# Shaping a minibinder for a Clostridium phage protein

The target is a phage protein of the HK97 gp10 family from Clostridium, possibly a single domain of it. Its binding site combines a largely aromatic helical surface with a run of strand and loop rich in charged and polar side chains.

Target sequence: MAIEFSGFDELVNDLNNLGTIGNKIGRQAVEEGAKIVLEQQKKDAPRDVNDSNHGADKLDITEIKKYSKSGTVVGKVGISAENWEECKHLYFQNYGYELWKNGKMVNTHVGWIDDSFKKCKDKATEKMIEIAKQEIDKIL

The binder has 64 residues, folded into two helices joined by a loop.

Starting sequence: GMTLDEHMDRFDEIMANQAAFRRSRDPDDDDGDPDREYELAFEAAMDDAWRDFQAFLREERAAA

Co-folded model of the target and the binder:
């Protein structure tokens, strides 16, 4: 349904030691990483050239939250509940489905969510670390 | 077994419940820990619905 990713293990302890300001830095960093993931999803998501491109244009950053027990900030990028009606075909295209009239399997786009993330995960991780280090340096 | 329409209604209901849960949350509270139990249940419900739907698709293909 969405790619879920957490922040960068290398800086988690440093951010947690900064208390409230560390939470703000972590959220900012994950938000910037999530923008990279979202841009890649919009490029890779299936589009019907004969229809308006409603589904792929409605992909979004669906969550950025701190999980205080683990100390991690988590981002989710993909199909939101609010946009489910416009996006739900993207969910079924990712997992494959049969055309109901004739039983033929449609699997052309199977795995597009994971494949999209593989293209950008290193870049998103590098960006999150860059932002977190920049913001930590501002307060030292 | 469930029909195709019943499988689609199941997905729609799970998503409607998630939307309602998100609307019930304090927009100023961005801590995920209070939400964790619900979010895990939501993900499990989607996984179960997909597994059952996949089994339905396999049975339909085998019957064709």
């Amino acid at each position: 349904m969405a790619i879920e990713f957490s922040g960068f293990d290398e800086l988690v302890n440093d951010l947690n030691n900064l208390g409230t300001i560390g939470n703000k830095i972590g959220r900012q960093a994950v938000e910037e990483g999530a923008k990279i993931v979202l841009e890649q999803q919009k490029k890779d998501a299936p589009r019907d050239v004969n229809d308006s491109n409603h589904g792929a244009d409605k992909l979004d950053i669906t969550e950025i939250k701190k999980y205080s027990k683990s100390g991690t900030v988590v981002g989710k990028v993909g199909i939101s509940a609010e946009n489910w009606e416009e996006c739900k075909h993207l969910y079924f295209q990712n997992y494959g489905y049969e055309l109901w009239k004739n039983g033929k399997m449609v699997n052309t786009h199977v795995g597009w969510i994971d494949d999209s993330f593989k293209k950008c995960k290193d870049k998103a991780t590098e960006k999150m670390i860059e932002i977190a280090k920049q913001e930590i340096d501002k307060i030292l | 077994g469930m029909t195709l329409d019943e499988h689609m209604d199941r997905f729609d209901e799970i998503m409607a419940n998630q939307a309602a849960f998100r609307r019930s949350r304090d927009p100023d509270d961005d801590d995920g820990d209070p939400d964790r139990e619900y979010e895990l249940a939501f993900e499990a419900a989607m996984d179960d619905a997909w597994r059952d739907f996949q089994a339905f698709l396999r049975e339909e293909r085998a019957a064709a």

Each round makes one or more swaps in the baseline, the best design so far, and only an improvement is carried forward. All structures and binding changes here come from computation, not from the lab.

## The connecting loop and the start of helix 2

In round 1, the D31Y+D33A+E39R variant is predicted to lose affinity for the target. In the loop, Y31 gains packing against target K65 and Y67, while on helix 2, R39 trades a salt bridge with target K76 for one with E4. But A33 gives up the aspartate's hydrogen bonds to the backbone of target S68 and K69. That loss is a plausible cause, though the swaps cannot be separated here.

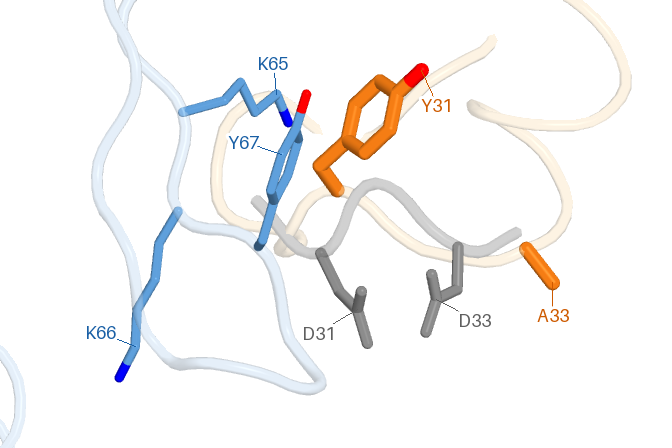
D31Y and D33A near target K65, K66 and Y67, with the old binder laid onto the new pose, old side chains gray, new ones orange and target residues blue. In every panel, a dashed line is a polar contact in that particular model; the text goes by what most predictions agree on, which may be fewer bonds.

Should D33Y be adopted in round 2, the target is expected to be held more weakly. D33 begins helix 2, where its short carboxylate can accept hydrogen bonds from the target's backbone. A bulky tyrosine probably cannot do that job, but the modelled pose is too uncertain to tell.

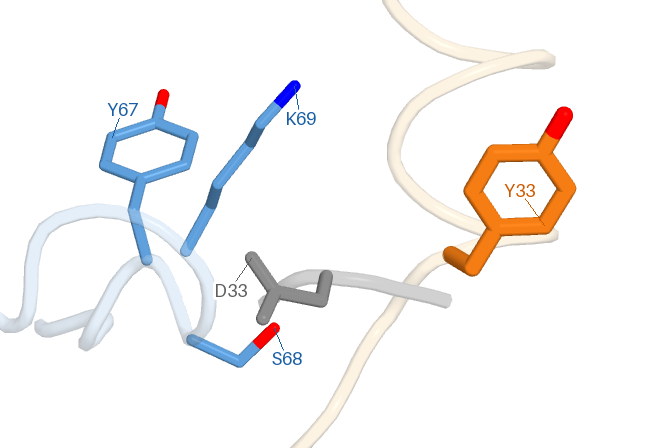
D33Y beside target Y67, S68 and K69.

Round 3's D30Y variant binds the target better in the prediction. This loop position loses its salt bridge to target R27 and packs against that residue instead, keeping its backbone hydrogen bond with target K66. An aromatic ring can lie along an arginine side chain, which may be worth more than a charge pair competing with water. Y30 joins the baseline.

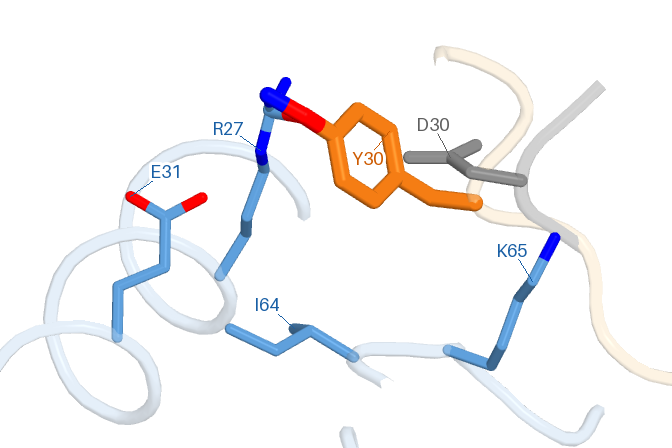
D30Y among target R27, E31, I64 and K65.

If the binder is given Y30D+W50F+D52E in round 4, it will likely bind about as well as the baseline, by prediction. D30 restores the salt bridge to target R27. On helix 2, F50 covers target Y91, F92 and Y95 as tryptophan did, and position 52 makes no lasting contact either way. Since round 3 favors Y30, the other swaps may offset its removal. The baseline stays.

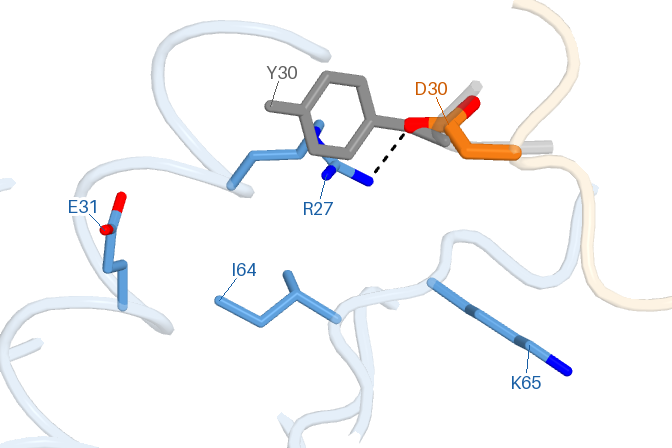
Y30D among target R27, E31, I64 and K65.

In round 5's D33P variant, predicted recognition of the target is far poorer. Proline cannot reproduce the aspartate's hydrogen bonds to target S68, and its ring restricts the backbone where loop meets helix. Either could matter, but there is no reliable pose to check.

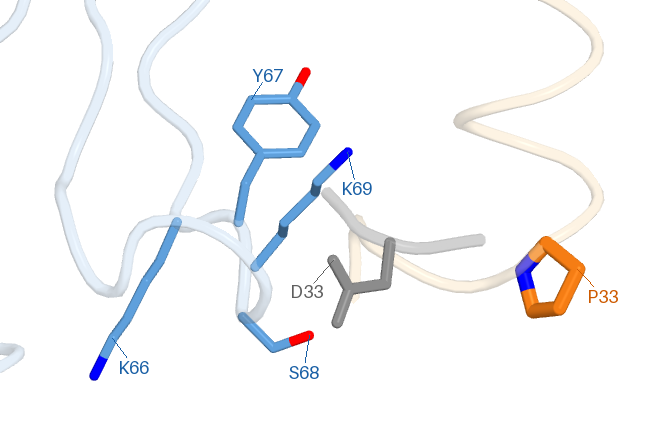
D33P laid onto the earlier design's pose, near target K66, Y67, S68 and K69.

## The aromatic patch around target F92

In round 6, the M8F variant is predicted to gain affinity. Both side chains reach from helix 1 to target F92, and binder L4 now touches target L99 as well. A flat, rigid ring plausibly suits this aromatic surface better than a flexible methionine does. F8 is carried forward alongside Y30.

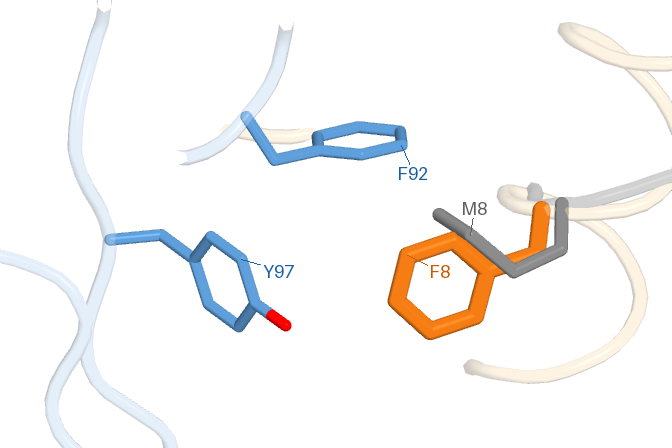
M8F next to target F92 and Y97.

Should R23E+D29P+W50M be adopted in round 7, the target is expected to be held about equally tightly. Position 23 on helix 1 has no steady partner before or after. In the loop, P29 loses a backbone hydrogen bond to target K65 and only grazes the surface. M50 retains target Y91, F92 and Y95 but not G96, suggesting that a smaller hydrophobic side chain can serve here. None of these swaps is kept.

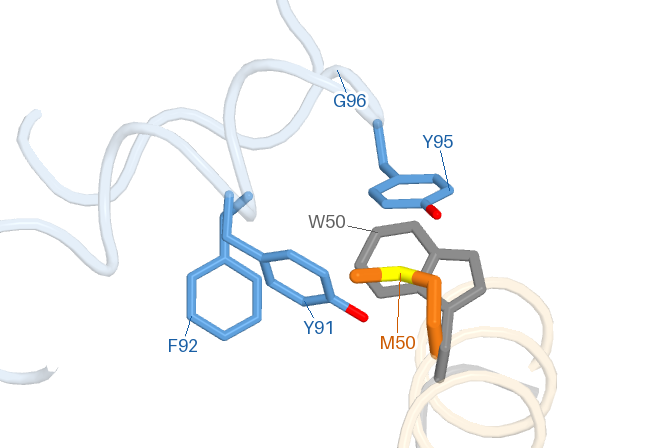
W50M against target Y91, F92, Y95 and G96.

Round 8's F53M variant is modelled as binding the target worse. From helix 2, phenylalanine spans target F92 and Y97, whereas methionine reaches only F92. As at position 8, a phenyl ring seems the better match.

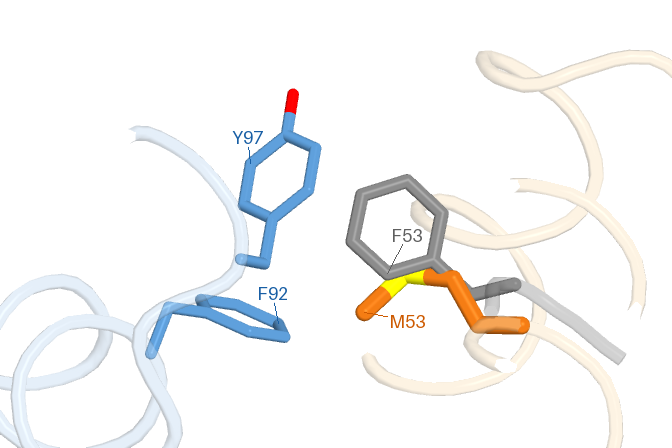
F53M beside target F92 and Y97.

If the binder is given F11H+Q18R+W50M in round 9, it is predicted to bind worse. On helix 1, H11 keeps target F92 but loses Y91, and R18 rests on target A81 as glutamine did. M50 again lets go of target G96. The pose also shifts, and binder R22 loses its hydrogen bond to the backbone of target T62. The cost may lie in that rearrangement, which cannot be pinned on one swap.

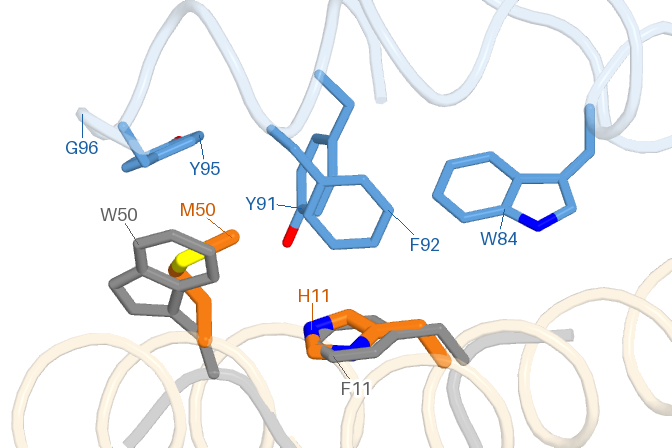
W50M and F11H with target W84, Y91, F92, Y95 and G96.

## The target's strand and the length of helix 2

In round 10's D26E+D31I+D33E variant, computed recognition is poorer than in the baseline. In the loop, E26 loses a faint contact with target K65, and I31 settles against target S68 where aspartate only brushed K65 and K66. E33 keeps the hydrogen bonds to target S68 and adds contacts with Y67 and K69. These local contacts do not explain the decline.

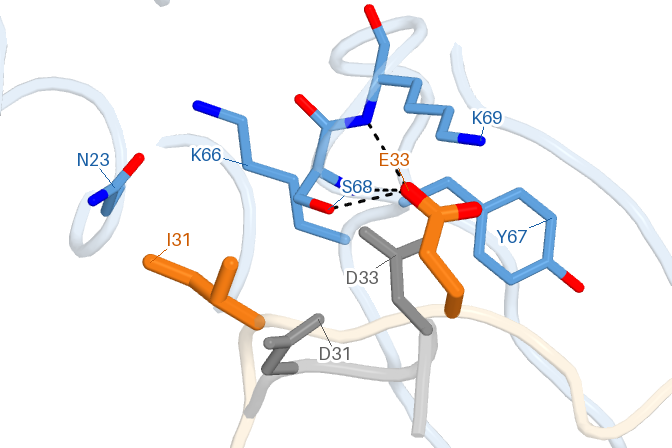
D33E and D31I near target N23, K66, Y67, S68 and K69.

In round 11, the G32D variant is predicted to lose a great deal of affinity. The loop glycine makes a backbone-to-backbone hydrogen bond with target K66. Aspartate instead engages target Y67, K69 and S70, and binder P27 takes over the pairing with K66. The pose shifts, and binder D12 loses its salt bridge to target K88. Glycine's backbone freedom probably lets the loop align with the strand.

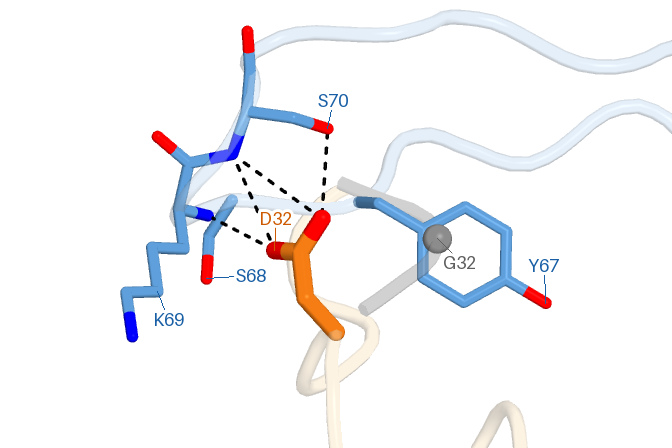
G32D near target Y67, S68, K69 and S70, with the old binder laid onto the new pose.

Should E60W be adopted in round 12, the modelled hold on the target weakens. Near the end of helix 2, neither side chain makes a stable contact, so the large ring has nothing to offer the interface. The harm may be indirect, since binder L4 parts from target L99 and binder R61 from target W100.

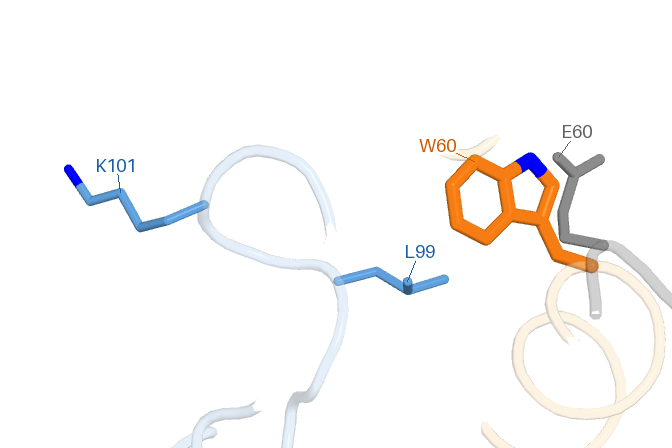
E60W with target L99 and K101.

Round 13's R36Y variant binds the target worse in the prediction. Early in helix 2, arginine lies against target Y67, while tyrosine finds no steady partner. Arginine's long, flexible chain may reach a ring that the stiffer tyrosine cannot.

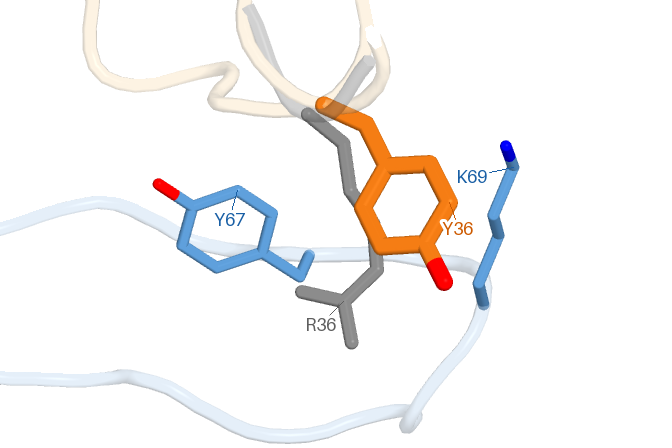
R36Y with target Y67 and K69.

If the binder is given E39R alone in round 14, it is expected to bind worse. Glutamate sits near the like charge of target E63. Arginine removes that pairing, forms a salt bridge with target E4 and hydrogen bonds to target Y67, but it also approaches the positive target K76. On this patch of mixed charge, the new repulsion may outweigh the gains.

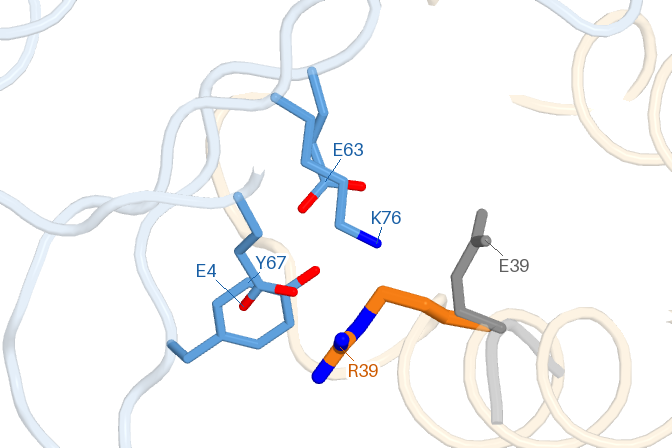
E39R among target E4, E63, Y67 and K76.

## The binding face of helix 1

In round 15's F8W variant, predicted recognition is far poorer. Tryptophan still meets target F92, but along helix 1, binder L4, F11 and A19 lose their respective contacts with target L99, Y91 and A81. Although helix 2 picks up contacts, the larger ring may keep helix 1 from seating properly.

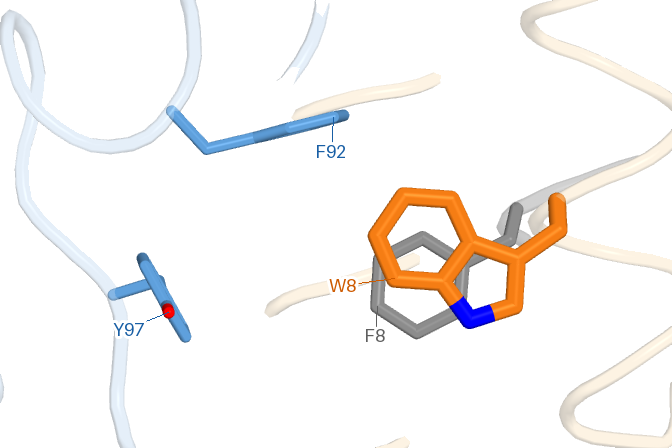
F8W next to target F92 and Y97.

In round 16, the M15F variant is predicted to lose affinity sharply. Methionine fits among target M1, A81 and W84, while phenylalanine keeps A81 and W84 only. This spot may need a slender, adaptable chain, though the modest contact change hardly explains so large a drop.

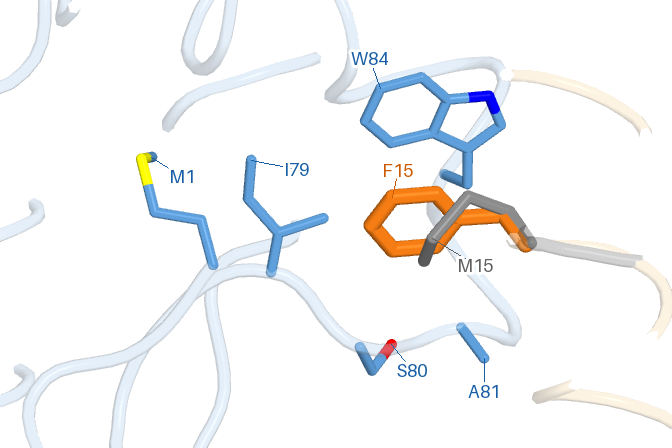
M15F among target M1, I79, S80, A81 and W84.

Should F11H+A19L+W50M be adopted in round 17, the target is expected to be held more tightly. L19 extends alanine's contact with target A81 to E82. H11 keeps both target Y91 and F92, M50 stays on target Y91, F92 and Y95, and binder F8 now also reaches target Y97 and L99. Round 9 shares F11H and W50M, so the contrast points to adding L19, keeping Q18, or both. All three swaps enter the baseline.

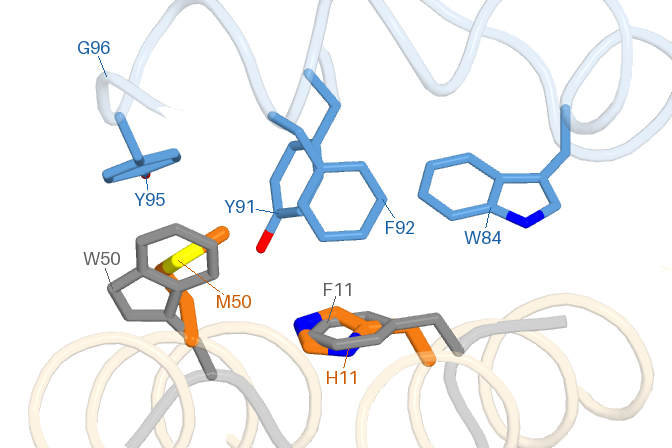
W50M and F11H against target W84, Y91, F92, Y95 and G96.

## The whole interface

The best design overall is the start plus M8F+F11H+A19L+D30Y+W50M. It is predicted to bind far better than the starting design, and its interface is modelled with confidence.

Final sequence: GMTLDEHFDRHDEIMANQLAFRRSRDPDDYDGDPDREYELAFEAAMDDAMRDFQAFLREERAAA

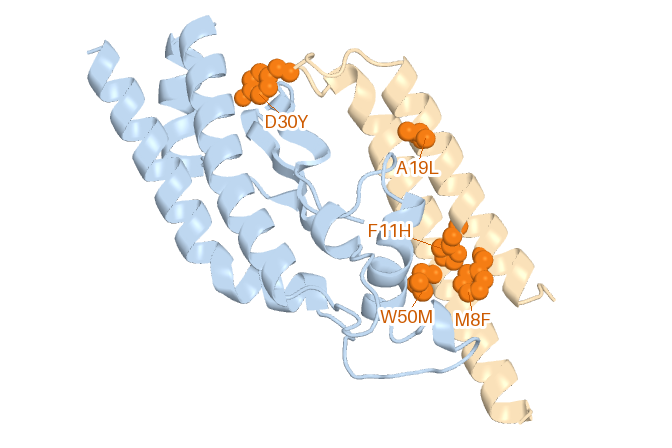
The final complex, with the target pale blue, the binder pale orange and side chains that differ from the start as orange spheres.

Against target Y91, F92, Y95 and Y97, the predictions favor a hydrophobic face of well-matched sizes. Binder position 8 prefers phenylalanine to methionine and especially to tryptophan, and position 53 prefers phenylalanine to methionine. Position 50 appears more tolerant, although phenylalanine and methionine are tried there only alongside other swaps. Histidine at 11 also appears only in combinations, with mixed results.

Around target A81, E82 and W84, the favored arrangement has flexible methionine at binder position 15, glutamine at 18 and leucine at 19. Binder D12 and R22 flank these with salt bridges to target K88 and E82, though neither is varied.

Along the target's strand and loop, the predictions favor tyrosine at binder position 30 against target R27, glycine at 32 for backbone pairing with target K66, and aspartate at 33 for hydrogen bonding to target S68. Arginine at 36 and glutamate at 39 each rank above the replacement tried.

The predictions argue most strongly against tryptophan at 8, phenylalanine at 15, aspartate at 32 and proline at 33. They also discourage adding a large ring where it has no partner, or reversing a charge to gain a salt bridge when another like charge sits nearby.